The target is a VRR-NUC domain-containing protein.

Target sequence: MNLGEYQHCVCRKMGNTQAHCLGEYTLGEQGKQVRLTPKTGERGVAIVLDGCVLRDNQPKCDGLFLWQGNQRHAAVLVELKGAGDIPHAFEQLAYVKRHRAEYRQLVACLEEEARGRVEEKAVVVTNGLLPKPEQERLENHHGIRVMAVIHCEASSPIPEIRDYL

Starting nanobody, numbered sequentially rather than by an antibody scheme: QVQLVESGGGMVQPGGSLRLSCAASGFTFRYSFMSWVRRAPGKGPEWVSTILSSASYIDYADSVKGRFTISRDNAKNTLYLQMNSLKPEDTALYYCAKDSPYKPGEYDYWGQGTQVTVSS

This is the structural model for those sequences.
């Protein structure tokens, strides 16, 4: 998948220079991790946003997965957040989706290659909890689909999010 | 039903100040990104400022930076625009707008506007 000027922000199997890249398909920060692993016949990339694609003082989220499935394609924004900040995570995700041109350019790269509509979603990985009714309210008010609010601590297995797609 | 009602407009001399208010109802104001947009005579809409739902980030058009201050009171469902050092080119109908969660640079709802006129 050609991402133009942002190609250096893609996580690789080896030789990663970005601290958020914990593997080819794994993004992480401060003991929180998340993975989106493509199956045979699919394509996927993990992209570092904070500190690579997004470098100014505007609101940011940590990363982005681009996934190209058989007949479905997705862009999944990633926010790794402490327990007390889950509503703020939705605000940051919504800002990136609506106002960051860099994000829109990355989605356009997938749309062009896939020649189809891209589903825009997010994941929040946190050591806190969010009741499903409150998650739905936040999703509806911010106009973003959060696939999961995943509880993860430093000792937890790496969450795999492909099955939430 | 969503309502956005602007107030505080009027006539002022150059260098003067005005404070605009916008009373919001019919939606969850504290989760909404809010903007001020203005329309000068014979021109299309011009974005002025945006404030995020928690007020954690604020942005301004270059033409108003340092002179205008956006703020919000989530307990009162009210958006504000403090306008200082007003210039004749600030003359416009000022709208309070709720940012669309779906389309960048679009607004779900607009108020009726409040007129600001800056002239000697």
């Amino acid at each position: 998948m050609n991402l133009g000027e942002y190609q250096h922000c893609v996580c690789r199997k080896m030789g990663n220079t970005q601290a958020h890249c914990l593997g080819e398909y794994t993004l992480g920060e401060q003991g929180k991790q998340v993975r989106l692993t493509p199956k045979t016949g699919e394509r996927g990339v993990a992209i570092v946003l904070d500190g690579c694609v997004l470098r100014d003082n505007q609101p940011k989220c940590d990363g982005l997965f681009l996934w190209q499935g058989n007949q479905r394609h997705a862009a999944v924004l990633v926010e790794l957040k402490g327990a007390g900040d889950i509503p703020h995570a939705f605000e940051q995700l919504a800002y990136v989706k609506r106002h960051r041109a860099e994000y829109r350019q990355l989605v356009a790269c997938l749309e062009e290659e896939a020649r189809g509509r891209v589903e825009e979603k997010a994941v929040v990985v946190t050591n806190g909890l969010l009741p499903k009714p409150e998650q739905e309210r936040l999703e509806n008010h911010h106009g973003i689909r959060v696939m999961a609010v995943i509880h993860c601590e430093a000792s937890s297995p790496i969450p795999e999010i492909r099955d939430y797609l | 039903q969503v309502q956005l009602v602007e107030s505080g407009g009027g006539m002022v001399q150059p260098g003067g100040s005005l404070r605009l208010s916008c009373a919001a109802s019919g939606f969850t104001f504290r989760y909404s990104f809010m903007s001020w947009v203005r329309r000068a005579p014979g021109k299309g809409p011009e974005w002025v400022s945006t404030i995020l739902s928690s007020a954690s980030y604020i942005d301004y058009a270059d033409s108003v930076k340092g002179r205008f201050t956006i703020s919000r009171d989530n307990a009162k469902n009210t958006l504000y625009l403090q306008m200082n050092s007003l210039k004749p080119e600030d003359t416009a109908l000022y709208y309070c707008a709720k940012d669309s969660p779906y389309k960048p640079g679009e607004y779900d709802y607009w108020g009726q506007g409040t007129q600001v006129t800056v002239s000697s």

Every structure and every effect on binding described here comes from computation, not from experiment.

If Y102F were adopted in the binder's CDR3, would it be worth keeping?

Prediction: No, binding declines. The mutation keeps the aromatic ring and removes its hydroxyl. Neither version can be placed reliably on the target, so contacts cannot explain the drop. The starting design remains the parent sequence, the best so far and the base for new variants.

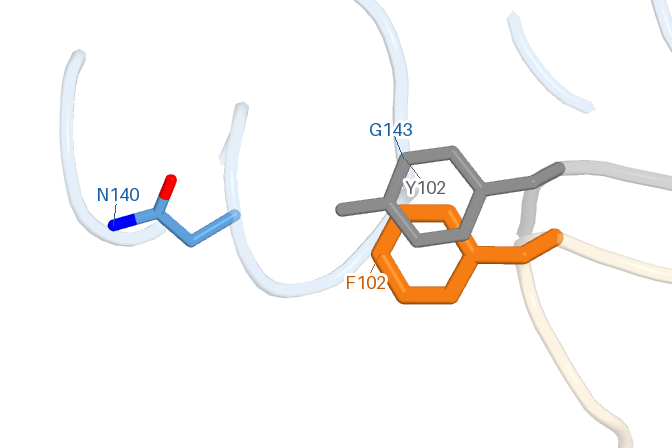
Y102F near target N140 and G143, with the old side chain in gray, the new one in orange and target residues in blue. In every panel, a dashed line is a polar contact in that particular model; the text follows the consensus of the predictions, so the two can differ.

If we introduced F33Y in CDR1 and P104E in CDR3, should we expect the binder to improve?

Prediction: No, expect a decline. One mutation adds a hydroxyl, and the other trades a rigid proline for a flexible acid. The binding geometry is still uncertain, which leaves the cause open.

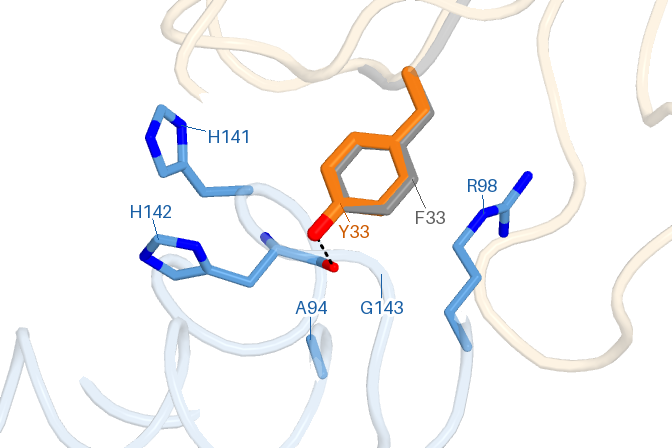
F33Y near target A94, R98 and H142, with the old binder laid onto the new pose.

If F33Y were paired with P101L in CDR3 instead, would binding suffer?

Prediction: Yes, it would suffer. Again there is no dependable pose to inspect. F33Y is common to both pairs, but without a test on its own it cannot be assigned the blame.

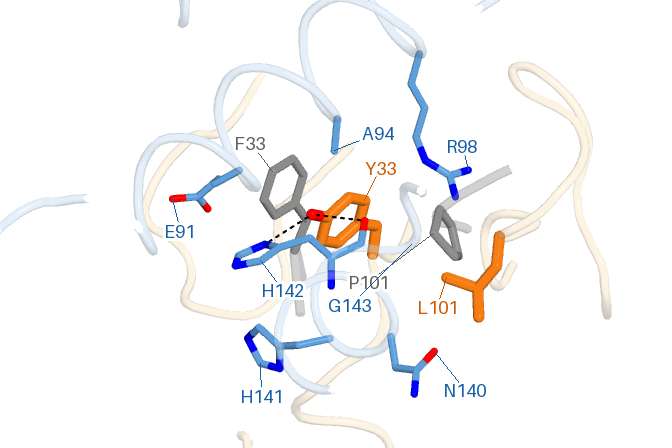
F33Y and P101L, with target residues including E91, R98 and H142.

Would R30G in CDR1 together with D99E in CDR3 disrupt binding?

Prediction: No, they greatly enhance it. The nanobody now takes up a well-defined pose, in which its E99 forms a salt bridge with target R98 and a hydrogen bond to target H99. Glutamate reaches one carbon farther than aspartate, which may bring the charge within range. G30 makes no lasting contact, though losing a bulky arginine could also help. Both mutations enter the parent sequence.

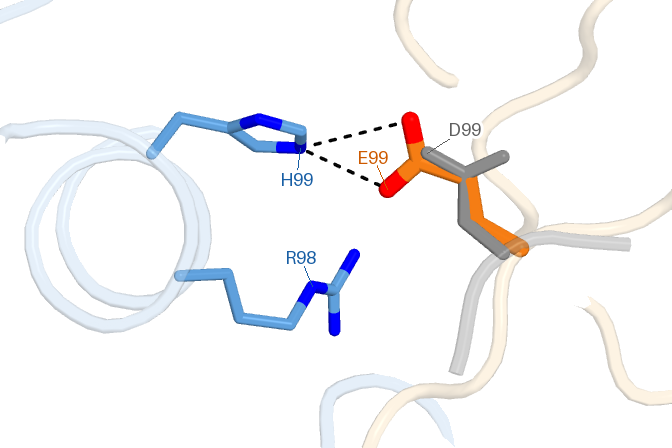
D99E beside target R98 and H99.

What is the best estimate for P104A in CDR3: does it strengthen, weaken or preserve binding?

Prediction: It strengthens binding by a wide margin. Proline only grazes target R98, whereas alanine nestles against both R98 and H99. The backbone of binder S100 also gains a hydrogen bond to R98, while binder Y102 lets go of target N140 and G143. Removing the proline ring plausibly frees the loop to settle around R98. The parent sequence takes on P104A.

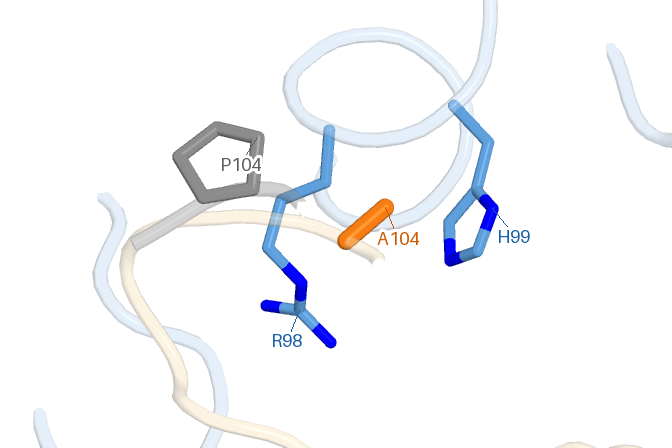
P104A beside target R98 and H99.

Quick check on I58K in CDR2: gain, loss, or wash?

Prediction: A wash. Neither isoleucine nor lysine keeps in contact with the target, which probably explains why a new charge matters so little. Binder L52 picks up a contact with target P59 to no clear benefit, and the parent sequence keeps I58.

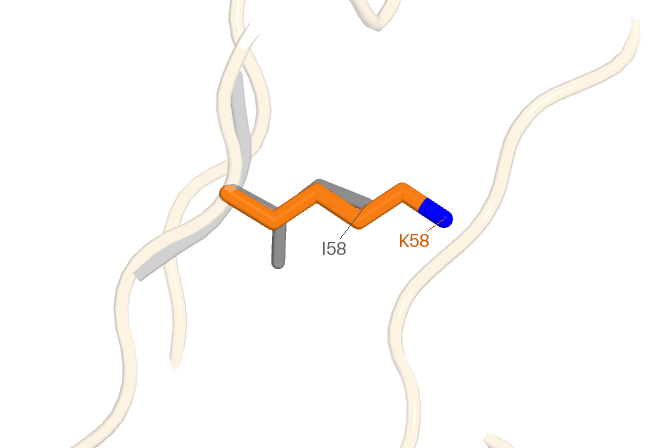
I58K, with no target residue close enough to be drawn.

Would S56R in CDR2 be worth keeping for the sake of binding?

Prediction: No, binding declines with it. Serine hydrogen-bonds to target E91. Arginine gives that up for a salt bridge with target D85, plus a hydrogen bond and packing with target H88. The new contacts look attractive, but the result suggests that a small donor held against E91 is worth more than a long, flexible one reaching elsewhere.

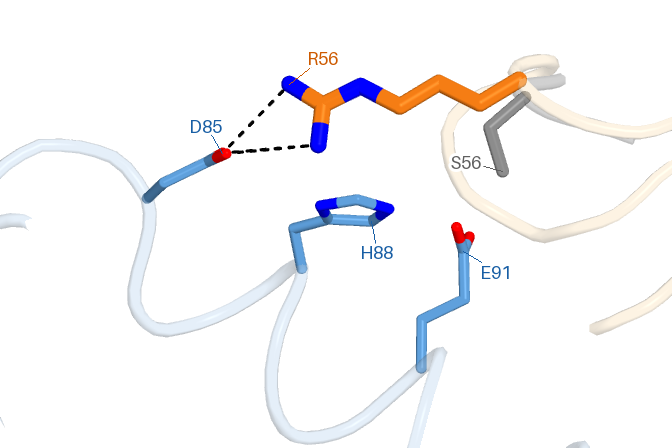
S56R with target D85, H88 and E91.

If we introduced Y31N in CDR1 and P101W in CDR3, should we expect an improvement?

Prediction: No, expect a steep decline. In the parent sequence, Y31 hydrogen-bonds to target E134 and rests on R137, L138 and H141 along a target helix. Binder P101 sits against target H142, with its backbone bonded to target R98. The variant loses its well-defined pose. Asparagine may be too small to cover the helix, or tryptophan too large for the space proline occupies.

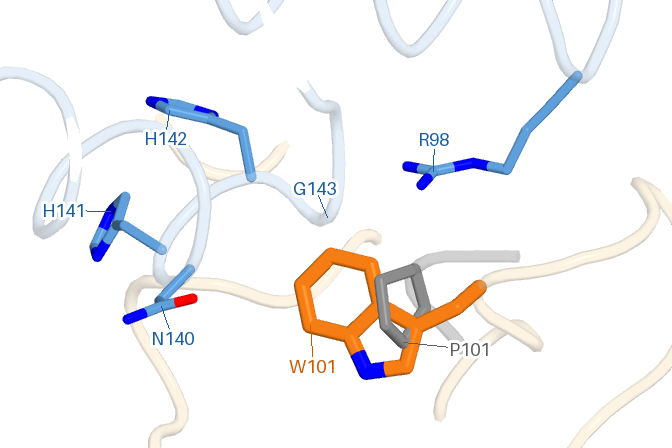
P101W with target R98, N140, H141, H142 and G143.

If S56R were combined with S100R in CDR3, would binding suffer?

Prediction: Yes, severely. In the parent sequence, S56 bonds to target E91 and the S100 backbone bonds to target R98. The variant has no trustworthy pose. It fares worse than S56R alone, which suggests that the second arginine adds harm, perhaps through repulsion or crowding near R98.

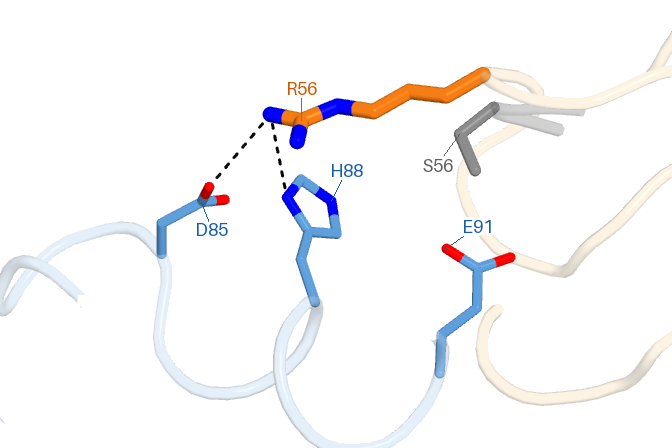
S56R with target D85, H88 and E91.

Would S54Y and S56F, both in CDR2, disrupt binding?

Prediction: Yes, binding is badly disrupted. Both serine side chains hydrogen-bond to target E91. Y54 retains a backbone bond to E91 and lies against target P87, H88 and E91, but F56 finds no stable partner. The binder's CDR1 contacts shift too: S32 gains a bond to target H141, while T28 and Y31 lose packing against target H141 and R137, respectively. Aromatic bulk seems a poor substitute for small hydroxyls around this carboxylate.

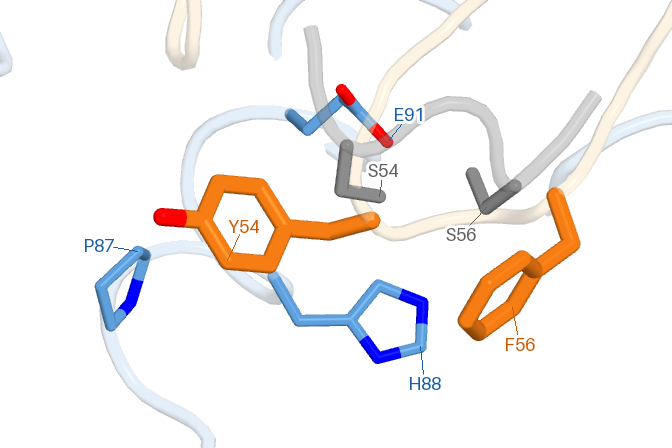
S54Y and S56F with target P87, H88 and E91.

Do F33W in CDR1 and P101V in CDR3 together strengthen, weaken or preserve binding?

Prediction: They weaken it sharply, by this estimate. Binder F33 lies among target E91, Y95, R98 and H142. Tryptophan loses H142 but adds a hydrogen bond to E91 and touches target A94 and H99. Valine keeps proline's contacts and also reaches target G143. The cost may lie elsewhere: binder T28 loses its backbone bond to target H141, and binder Y31 loses its bond to target E134 and its packing against R137. A larger ring could be nudging CDR1 out of place, though valine may contribute.

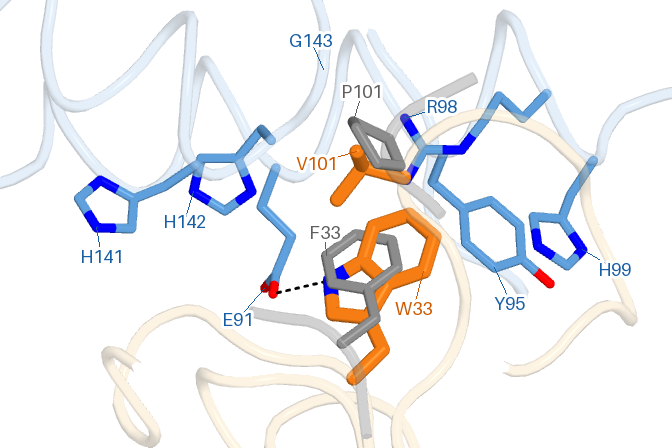
F33W and P101V with target residues including E91, Y95, R98 and H142.

Quick check on Y31E in CDR1 with Y57R in CDR2: gain, loss, or wash?

Prediction: A heavy loss. Binder Y31 covers the target helix around L138, and binder Y57 leans on target Q58, P59 and Y95. With both rings replaced by flexible, charged side chains, the nanobody no longer docks in any convincing way. Giving up two aromatic contact surfaces at once is a likely cause.

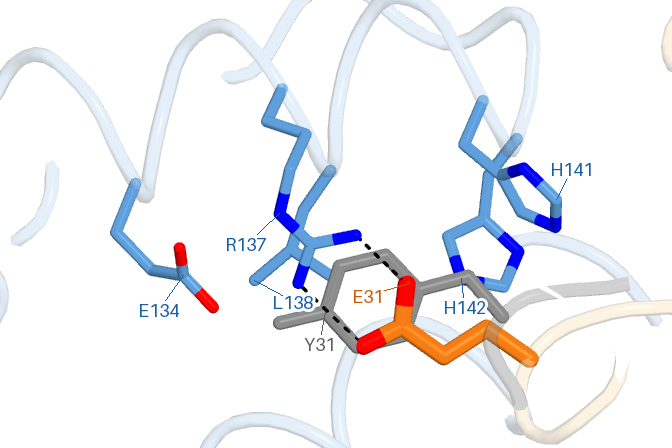
Y31E with target E134, R137, L138, H141 and H142.

If Y31W and F33E were adopted in CDR1, would they be worth keeping?

Prediction: No, binding falls a long way, and the pose becomes too uncertain to read. Tryptophan is still aromatic but lacks the hydroxyl that tyrosine offers target E134. Glutamate at binder position 33 removes a well-packed ring and would put a negative charge beside target E91. Either change could be responsible.

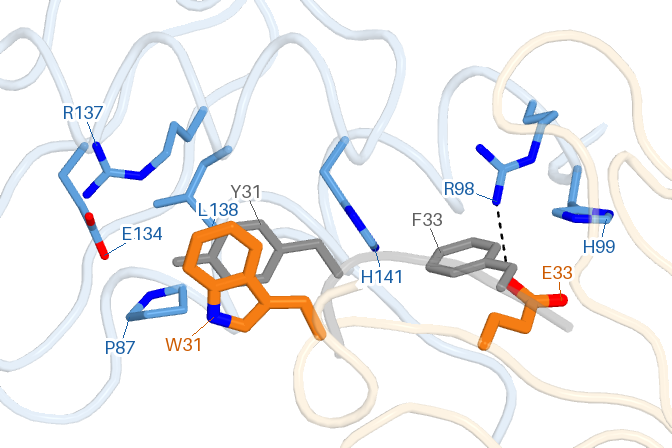
Y31W and F33E with target residues including R98, E134, R137 and H141.

If we introduced A55G in CDR2 and G105Y in CDR3, should we expect the binder to improve?

Prediction: Yes, improvement is expected. Binder position 55 only brushes target E91, as either alanine or glycine. G105 has no lasting partner, whereas tyrosine lies against target H99. Binder Y31 also gains a backbone hydrogen bond with target H142, and binder L52 meets target P59. The new ring on H99 is the most visible explanation, but a more flexible CDR2 might help too. Both mutations join the parent sequence.

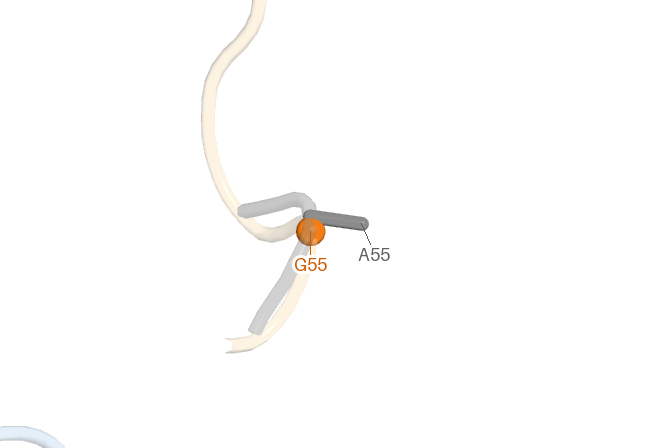
A55G, with no target residue close enough to be drawn.

If T28I and Y31E were made in CDR1, would binding suffer?

Prediction: Yes, it would. Isoleucine stays against target H141 and reaches R137, but loses threonine's backbone bond to H141. Glutamate forms a salt bridge with target R137 and still touches L138 and H141, yet gives up the hydrogen bonds to target E134 and H142. Binder Y102 gains a contact with target G143, while binder F33 and L52 slip away from target H142 and P59, respectively. As with S56R, a new salt bridge apparently fails to repay what is lost.

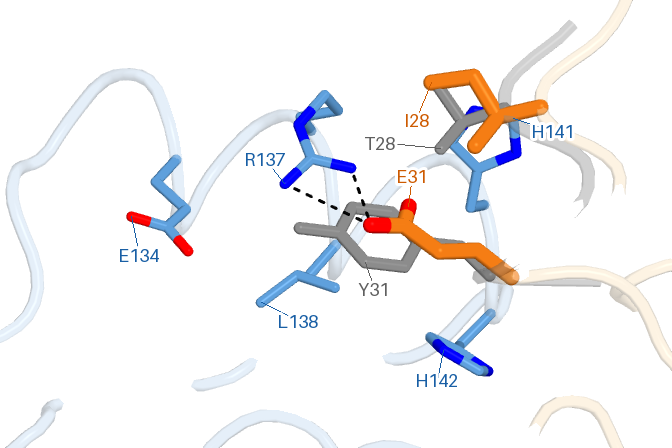
T28I and Y31E with target E134, R137, L138, H141 and H142.

The best design overall carries R30G, A55G, D99E, P104A and G105Y, and it is predicted to bind far better than the starting nanobody.

Final sequence: QVQLVESGGGMVQPGGSLRLSCAASGFTFGYSFMSWVRRAPGKGPEWVSTILSSGSYIDYADSVKGRFTISRDNAKNTLYLQMNSLKPEDTALYYCAKESPYKAYEYDYWGQGTQVTVSS

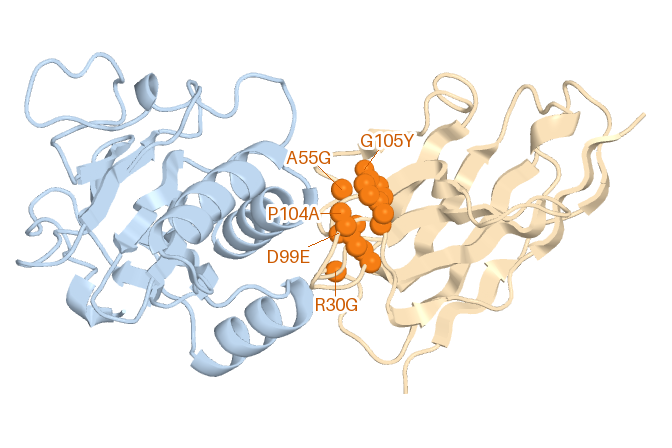
The whole final complex, with the target in pale blue, the binder in pale orange and the side chains that differ from the start as orange spheres.

The predictions favor a binder that grips this mostly helical surface with all three loops. In CDR3, they favor a glutamate at position 99 to pair with target R98 and H99, a small alanine at 104 against the same two residues, and probably an aromatic ring at 105. Binder S100 and P101 add backbone bonds to target R98.

In CDR2, the modelled interface uses serines at 53, 54 and 56 to surround target E91 with hydrogen bonds, while binder L52 and Y57 cover target P59 and Y95. In CDR1, it places T28 on target H141, Y31 along the target helix from E134 to H142, and F33 between that helix and the one bearing target Y95 and R98.

The predictions argue against bulky replacements for the serines around target E91, against swapping the binder's contact aromatics for charged residues, and against enlarging binder positions 33, 100 and 101. Most of these warnings come from paired mutations, so the blame at any single position is uncertain. Even so, a new salt bridge or a larger ring is expected to be a poor trade here when it costs the existing hydrogen bonds to target E91 and E134.